A binder for this site on the DUF2019 domain-containing protein from Cystobacterineae has to cover aromatic rings, prolines and leucines that lie among charged and polar side chains. Burying the nonpolar groups is generally useful, but any polar neighbour that loses its water needs a new partner. The starting design is an 81-residue helical minibinder. All structures and binding effects described here are predictions, and none has been measured.

Target sequence: MIARKFQKATSEELVEEYARAAVDYERALNAADSRTANRAQDRLTEAYRELRNRAAASMLLPLLQSEDEIIRSFVATHALEFAPEHGEPVLLWLAGRPGPHRTPAKYALKAWREGTLKFP

Starting binder: MSDKEEAEKLEEEIYKLAQELSKSKDKSEQEELISKIVEKLKKLGKILKKNGETYPSQDLAYMLPFNIDSESYKKIIEKLD

The two are predicted to dock like this:
Amino acid sequence: MIARKFQKATSEELVEEYARAAVDYERALNAADSRTANRAQDRLTEAYRELRNRAAASMLLPLLQSEDEIIRSFVATHALEFAPEHGEPVLLWLAGRPGPHRTPAKYALKAWREGTLKFP
Amino acid sequence: MSDKEEAEKLEEEIYKLAQELSKSKDKSEQEELISKIVEKLKKLGKILKKNGETYPSQDLAYMLPFNIDSESYKKIIEKLD
């Protein structure tokens, strides 16, 4: 069970795992490897959940400056829950430029503004 | 309609279907909505590929994990393979 492994990790290790899971997710999607992509999504979600449970989600904020736009996209979306003043500008930036992150950013913002965005 | 306009329409339709799916309590209705989302994601991916976009349609699906339950999302991703 991923959750038990993450409960023993330091918060810094959880931030590193979050970033790795985001990159692994994008690579798996690009390779049409749905099982690996779904496992990476689970890793991402569980790392975020454990950081949130520790009241340490703010440790993800430096990842808003990542050179990997998939990392920026996921962190900015999660930040709508714990630090929307930091997440919203990054999602607006992603939504205003071409590429694979435009549509997810656009609809994360839309759902958030409509009150339907979920943070499992 | 241009390919850009068709792609934007598909995106809006996918979003609306995801909202319906998140509210649905009937498994038969959920499976129908999942199938419609998959169909539209495949159409969107073809339009993007036709226009020189190199992004797999699955990248577009990641707009969904914050809008629908995890099991439905995983089914959608597996059906796009």
């Amino acid at each position: 069970m991923i959750a038990r492994k993450f409960q023993k990790a330091t918060s810094e290790e959880l931030v590193e795992e979050y970033a790795r899971a985001a990159v692994d997710y994008e690579r798996a999607l690009n390779a049409a490897d749905s099982r690996t992509a779904n496992r990476a999504q689970d890793r991402l979600t569980e790392a975020y959940r454990e950081l949130r449970n520790r009241a340490a989600a703010s440790m993800l904020l430096p990842l808003l400056q990542s050179e990997d736009e998939i990392i920026r996209s996921f962190v900015a979306t999660h930040a709508l829950e714990f630090a929307p003043e930091h997440g919203e500008p990054v999602l607006l930036w992603l939504a205003g430029r071409p590429g694979p992150h435009r549509t997810p950013a656009k609809y994360a913002l839309k759902a958030w503004r409509e009150g339907t965005l979920k943070f499992p | 309609m241009s390919d850009k306009e068709e792609a934007e329409k598909l995106e809006e339709e996918i979003y609306k279907l995801a909202q319906e799916l998140s509210k649905s309590k009937d498994k038969s209705e959920q499976e129908e909505l999942i199938s419609k989302i998959v169909e539209k994601l495949k159409k969107l991916g073809k339009i993007l590929k036709k226009n020189g976009e190199t992004y797999p349609s699955q990248d577009l699906a990641y707009m969904l994990p914050f809008n629908i339950d995890s099991e439905s999302y995983k089914k959608i991703i597996e059906k796009l393979d």

Each trial edits the binder and is compared with the reference, meaning the best design so far. The starting design is the first reference.

## Trial 1: Ser22Val, Pro56Val, Met63Arg

Together, Ser22Val, Pro56Val and Met63Arg are strongly disfavored by the calculation. Met63, in binder helix 3, lies against target Pro104 and Tyr107, whereas arginine reaches target Gln41 and forms a salt bridge with Asp42. The binder shifts, and its loop position 56 loses contact with target Asn30. Position 22 has little contact either way. Trading a nonpolar contact for a charge pair elsewhere may displace the binder, though the three effects cannot be separated.

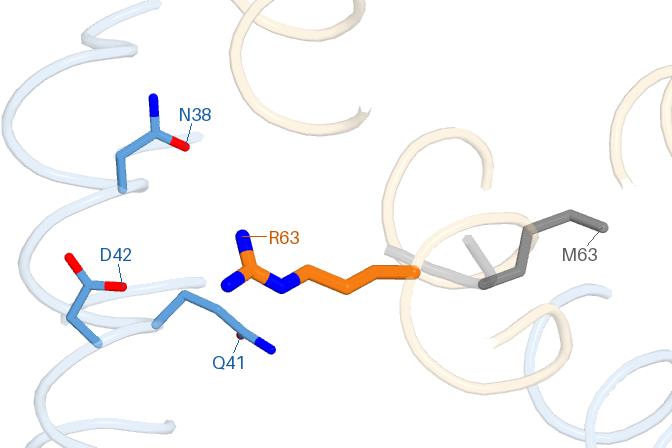
Met63Arg near target Asn38, Gln41 and Asp42, with the old binder laid onto the new pose (old side chain gray, new one orange, target residues blue). Only one of the repeated predictions is pictured each time, with dashes for its possible hydrogen bonds; the text follows the consensus of the predictions, so the two can differ.

## Trial 2: Tyr15Ser, Tyr55Ile, Tyr73Phe

Tyr15Ser, Tyr55Ile and Tyr73Phe replace three tyrosines, and the calculation strongly disfavors the result. In the reference, Tyr15 of helix 1 rests on target Tyr107, Lys110, Ala111 and Glu114, hydrogen bonding to the last. Binder Tyr55 covers target Gly99 and Pro100, and binder Tyr73 hydrogen bonds to target Tyr25. The variant cannot be placed reliably, so its contacts are unknown.

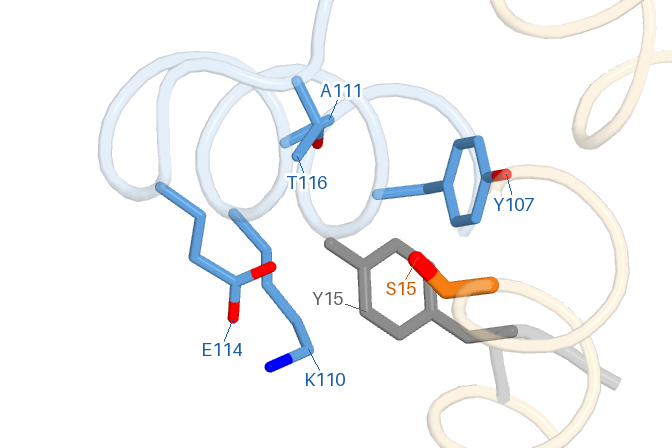
Tyr15Ser with target Tyr107, Lys110, Ala111, Glu114 and Thr116.

## Trial 3: Phe66Tyr, Tyr73Phe, Glu78Trp

The combination of Phe66Tyr, Tyr73Phe and Glu78Trp is disfavored. Phe66 in helix 3 sits among target Phe74, Thr77, His78 and Leu117, and its backbone hydrogen bonds to that of target Lys118. Tyrosine loses this bond and the His78 contact, perhaps because its hydroxyl needs room. In helix 4, Phe73 cannot hydrogen bond to target Tyr25 and meets Gln41 instead, while Trp78 leans on target Arg35.

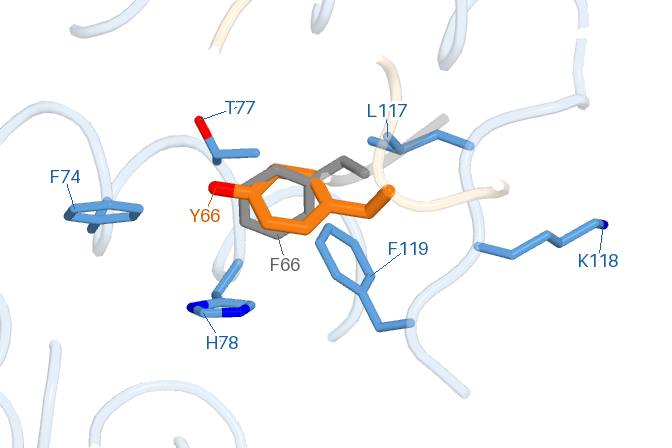
Phe66Tyr among target Phe74, Thr77, His78, Leu117, Lys118 and Phe119.

## Trial 4: Ser70Lys, Ile77Tyr, Glu78Thr

Ser70Lys, Ile77Tyr and Glu78Thr, all in helix 4, are disfavored by the calculation. Lys70 gains a salt bridge to target Asp42. However, Ile77 fits against target Leu29, Ser34 and Asn38, and tyrosine retains only Leu29. Position 78 stays peripheral. A poorer fit of the bulky ring may outweigh the new charge pair.

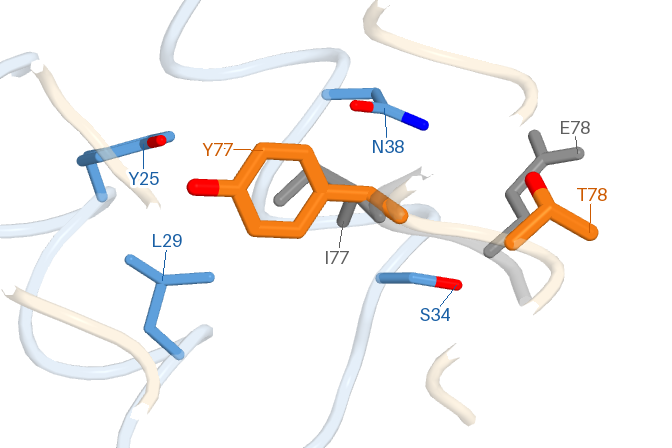
Ile77Tyr and Glu78Thr beside target Tyr25, Leu29, Ser34 and Asn38.

## Trial 5: Tyr55Phe

Tyr55Phe is neither favored nor disfavored, so the reference stays. Without its hydroxyl, this loop residue no longer settles on target Gly99 and Pro100. The hydrogen bond from binder Tyr62 to target Ser73 also disappears, as does the contact of binder Pro56 with target Asn30. These interactions seem to add little to predicted binding.

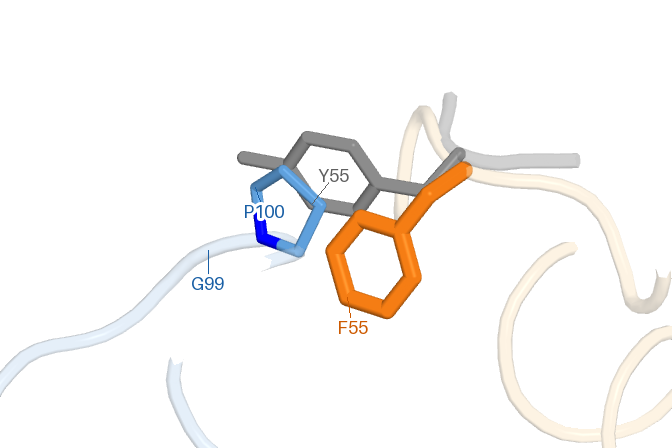
Tyr55Phe next to target Gly99 and Pro100.

## Trial 6: Glu8Arg, Glu11Arg, Glu12Lys

Glu8Arg, Glu11Arg and Glu12Lys reverse three charges on helix 1, a change the calculation strongly disfavors. In the reference, Glu11 hydrogen bonds to target Thr103 and Glu12 to target Tyr107, which Glu8 only grazes. No dependable arrangement emerges for the variant. Repulsion from the target's nearby Lys106 and Lys110 is a plausible cause.

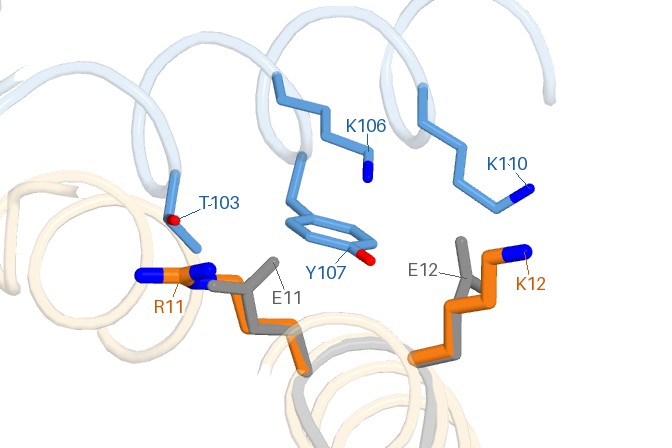
Glu11Arg and Glu12Lys laid onto the earlier design's pose, with target Thr103, Lys106, Tyr107 and Lys110.

## Trial 7: Tyr15Ile

On its own, Tyr15Ile is disfavored. Isoleucine still touches target Tyr107 and Lys110 but loses Ala111 and Glu114, including the hydrogen bond. Binder Ala18 and Asn67 close in on target Tyr107 without making up the difference. Hydrophobicity alone appears insufficient here, probably because the shorter, branched side chain cannot span the patch.

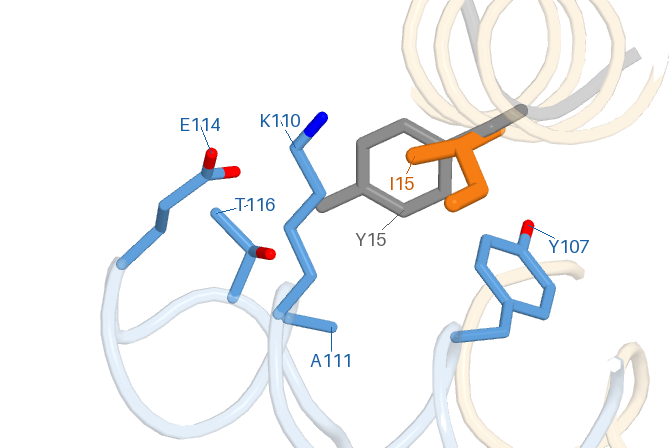
Tyr15Ile against target Tyr107, Lys110, Ala111 and Glu114.

## Trial 8: Tyr15Glu

Tyr15Glu puts an acid at the same position and is strongly disfavored by the calculation. Glutamate forms a salt bridge with target Lys110, but it gives up Tyr107 and Ala111 and sits close to the negative Glu114. Binder Gln19 also loses its hydrogen bond to target Thr116. Lost packing combined with repulsion would explain why this edit fares worse than isoleucine.

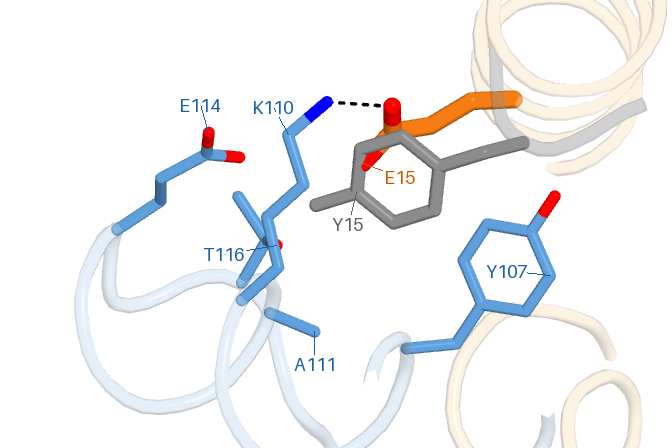
Tyr15Glu with target Tyr107, Lys110, Ala111 and Glu114.

## Trial 9: Tyr62Ile

With Tyr62Ile, the calculation shows no real preference, and the edit is not kept. Tyr62 of helix 3 nestles among target Tyr25, Ile70, Phe74 and Pro104 and hydrogen bonds to Ser73 and His101. Isoleucine keeps Tyr25, Phe74 and Pro104, suggesting that nonpolar packing matters more here than the hydroxyl. A new salt bridge from binder Glu11 to target Arg102 may also compensate.

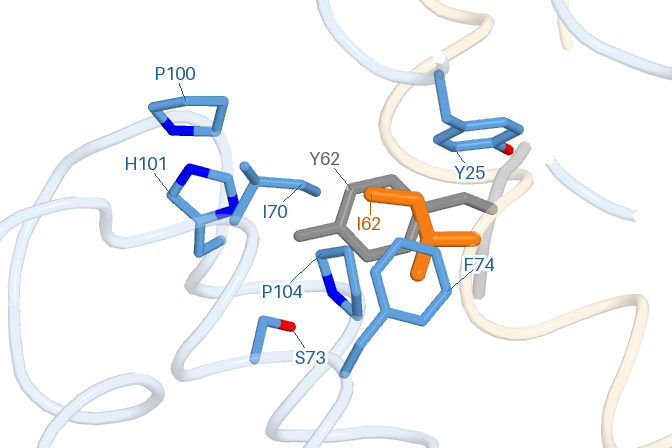
Tyr62Ile among target Tyr25, Ile70, Ser73, Phe74, His101 and Pro104.

## Trial 10: Tyr15Phe, Leu60Val, Asn67Glu

As a set, Tyr15Phe, Leu60Val and Asn67Glu are disfavored. Phe15 preserves the ring's packing but cannot hydrogen bond to target Glu114. In helix 3, Val60 meets target Thr103, and Glu67 gains a hydrogen bond to target Thr116 as binder Gln19 loses its own. The cost could come from the missing hydroxyl or the added charge, but neither is tested alone.

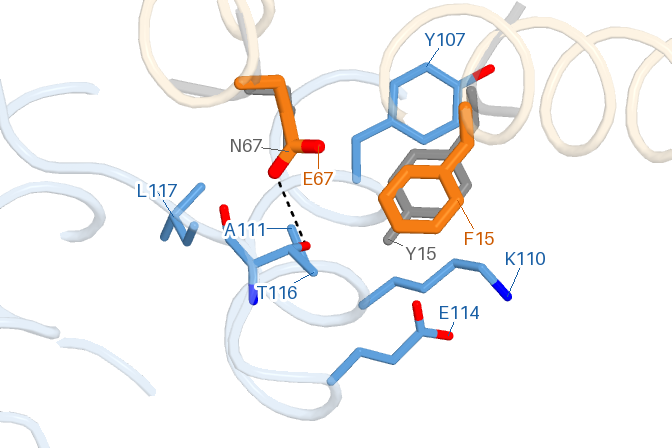
Tyr15Phe and Asn67Glu near target Tyr107, Glu114, Thr116 and Leu117.

## Trial 11: Tyr62Gln

The single edit Tyr62Gln is strongly disfavored. Glutamine touches target Tyr25 and Pro104 but loses Ile70, Phe74 and the tyrosine's hydrogen bonds. Isoleucine lacks those bonds too and is tolerated, so the likelier problem is a polar amide in a largely nonpolar pocket, together with the lost contact to target Phe74.

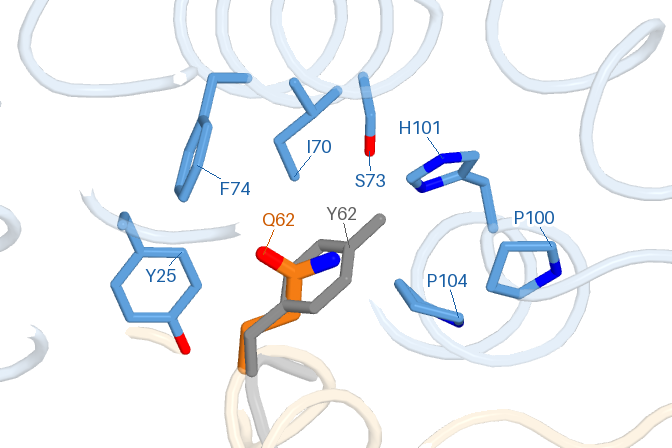
Tyr62Gln among target Tyr25, Ile70, Ser73, Phe74, His101 and Pro104.

## Trial 12: Glu8Phe

Glu8Phe leaves the calculation essentially indifferent, and the reference stands. Glutamate only brushes target Tyr107, and phenylalanine only brushes target Lys106, which now pairs with binder Glu12. This helix 1 position is probably too peripheral for a ring to bury much surface.

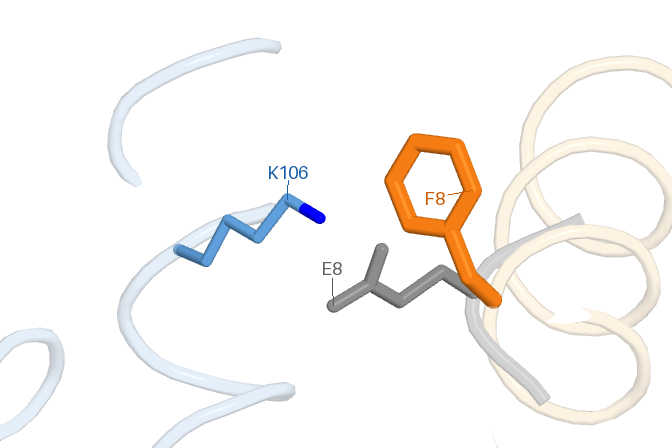
Glu8Phe beside target Lys106.

## Trial 13: Pro65Phe

The single edit Pro65Phe is favored by the calculation and enters the reference. Proline, in helix 3, contacts only target Gln41. Phenylalanine keeps that contact and extends to target Tyr25, Leu44, Phe74 and Pro120, while its binder neighbour Phe66 also gains Pro120. The ring appears to fill a hydrophobic space that proline leaves empty. Restoring a backbone NH may help the helix as well.

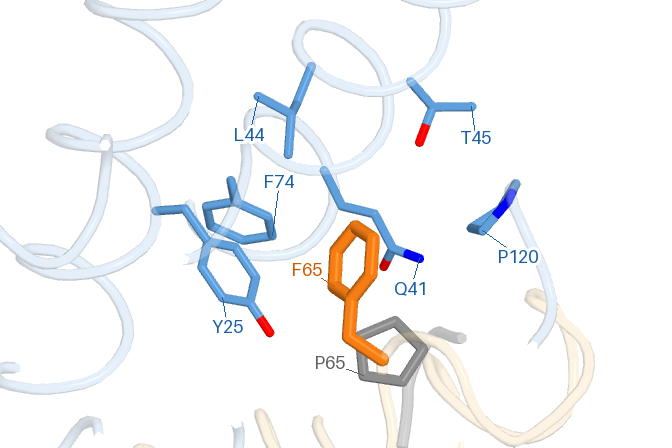
Pro65Phe with target Tyr25, Gln41, Leu44, Thr45, Phe74 and Pro120.

## Trial 14: Glu8Trp, Gln19Ser, Tyr55Leu

Glu8Trp, Gln19Ser and Tyr55Leu come out about level with the new reference and are not retained. Trp8 finds no lasting partner, Ser19 drops the hydrogen bond to target Thr116, and Leu55 keeps target Pro100 but not Gly99. These positions seem permissive, although added contact between binder Glu12 and target Tyr107 could mask small losses.

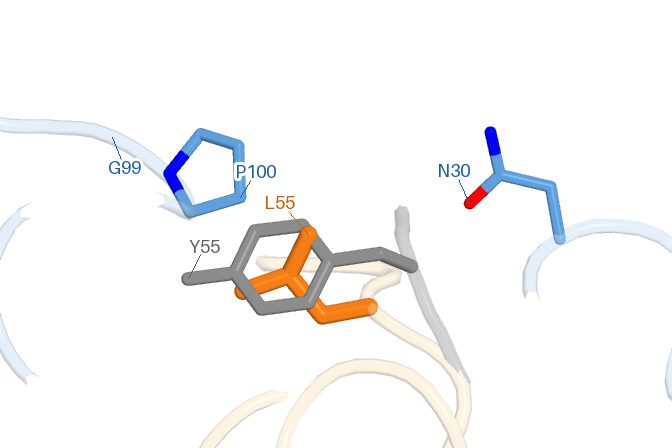
Tyr55Leu near target Asn30, Gly99 and Pro100.

## Trial 15: Glu11Gln, Asn67Leu, Ile77Val

Together, Glu11Gln, Asn67Leu and Ile77Val are favored, and all three are carried forward. Gln11 still lies against target Thr103 and Tyr107 but loses the hydrogen bond to Thr103. Leu67 remains at the fringe, and Val77 keeps target Ser34 while releasing Leu29. Hydrogen bonds appear elsewhere, from binder Tyr15 to the backbone of target Ala111 and from the backbone of binder Lys74 to target Asn38. The edited residues' own contacts do not explain the gain, and no single edit can be credited.

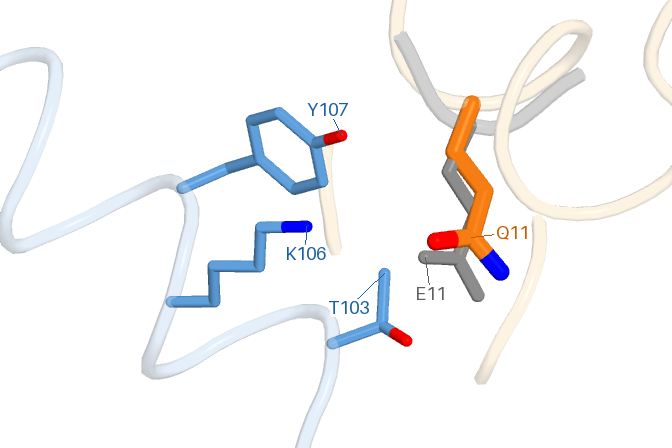
Glu11Gln beside target Thr103, Lys106 and Tyr107.

## Trial 16: Tyr15Phe, Gln58Ile, Tyr62Trp

Tyr15Phe, Gln58Ile and Tyr62Trp give a variant that the calculation disfavors. Phe15 loses the hydrogen bond to target Ala111 and all contact with Glu114. In helix 3, Ile58 touches target Ala32 as well as Leu29, and Trp62 occupies the tyrosine's pocket without bonding to target Ser73. Both trials containing Tyr15Phe are disfavored, which suggests, without proving, that this hydroxyl matters.

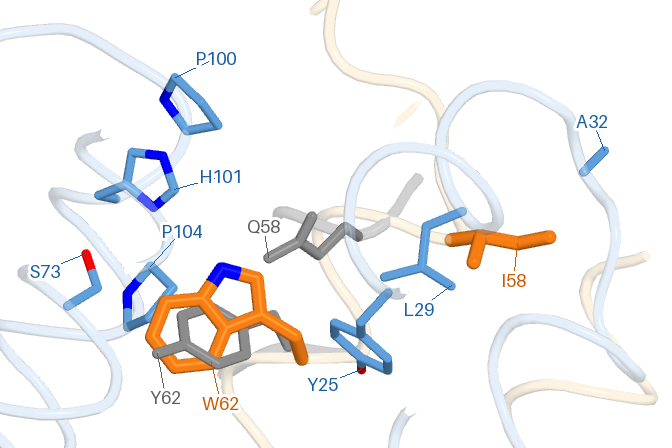
Tyr62Trp and Gln58Ile with target Tyr25, Leu29, Ala32, Ser73 and Pro104.

## Trial 17: Gln11Tyr, Pro56Val, Lys74Asp

The combination of Gln11Tyr, Pro56Val and Lys74Asp is strongly disfavored. Lys74 in helix 4 lies along target Asn38 and Gln41 and forms a salt bridge with Asp42. Aspartate loses these contacts and brings a like charge close to Asp42, a probable penalty. Tyr11 keeps the same partners as glutamine. Val56 again loses target Asn30, and since it also appears in trial 1, removing the loop proline may share the blame.

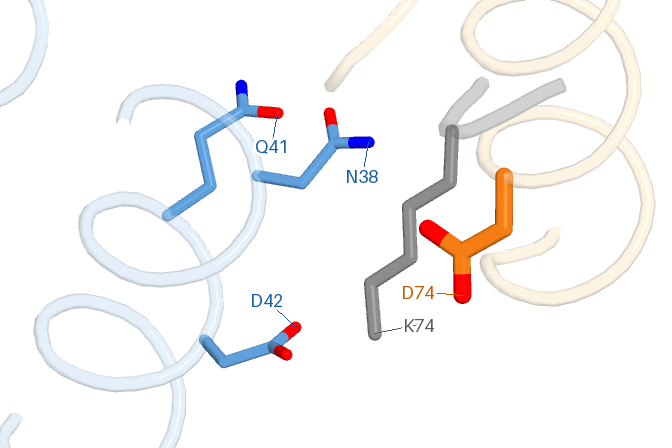
Lys74Asp facing target Asn38, Gln41 and Asp42.

## Trial 18: Asp81Ile

Asp81Ile, at the binder's C-terminus, is neither favored nor disfavored and is not adopted. Aspartate hydrogen bonds to the side chain and backbone of target Ser34, whereas isoleucine rests on target Leu29, Ala32 and Ser34. Polar and nonpolar contacts seem to trade about evenly at this edge.

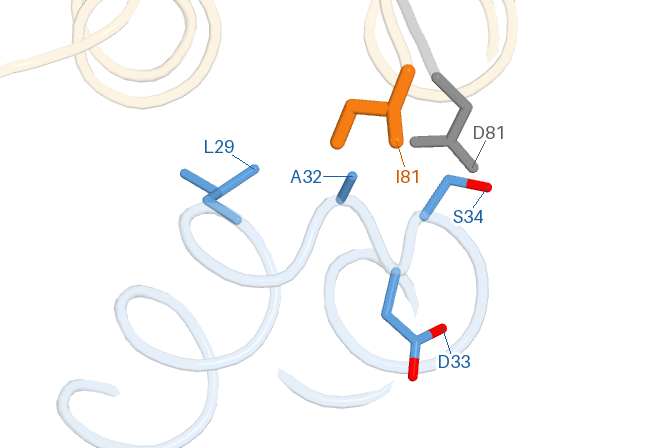
Asp81Ile near target Leu29, Ala32, Asp33 and Ser34.

## The resulting design

The best design is the reference set in trial 15. It carries Pro65Phe, Glu11Gln, Asn67Leu and Ile77Val. The calculation strongly favors it over the start, and its interface is predicted with confidence.

Final binder: MSDKEEAEKLQEEIYKLAQELSKSKDKSEQEELISKIVEKLKKLGKILKKNGETYPSQDLAYMLFFLIDSESYKKIVEKLD

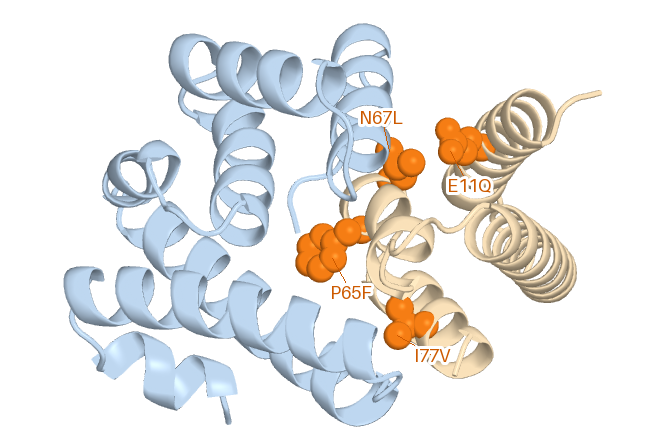
The whole final complex, with the target pale blue, the binder pale orange and the side chains that differ from the start as orange spheres.

## What this target wants from a binder

The predictions favor a hydrophobic centre on binder helix 3, built around target Phe74. Phenylalanine at binder position 65 is the only gain traceable to a single edit. Position 62 accepts tyrosine or isoleucine, but not glutamine. Binder Met63 and Phe66 are best kept, although their replacements appear only alongside other edits.

On helix 1, the predictions favor tyrosine at position 15, with its ring along target Tyr107, Lys110 and Ala111 and its hydroxyl available to Glu114. On helix 4, they favor keeping Lys74 opposite target Asp42 and, less certainly, Tyr73 beside target Tyr25. Binder Gln11, Leu67 and Val77 are favored as a group, while positions 8, 19, 55 and 81 tolerate some change without benefit.

The calculation disfavors an acid at binder position 15. In combined edits, it also disfavors an acid at 74, a cluster of positive charges at 8, 11 and 12, arginine at 63, valine at 56 and tyrosine at 77. Several disfavored variants gain a salt bridge while losing packing, so the predictions favor preserving close nonpolar contact over exchanging it for a new charge pair.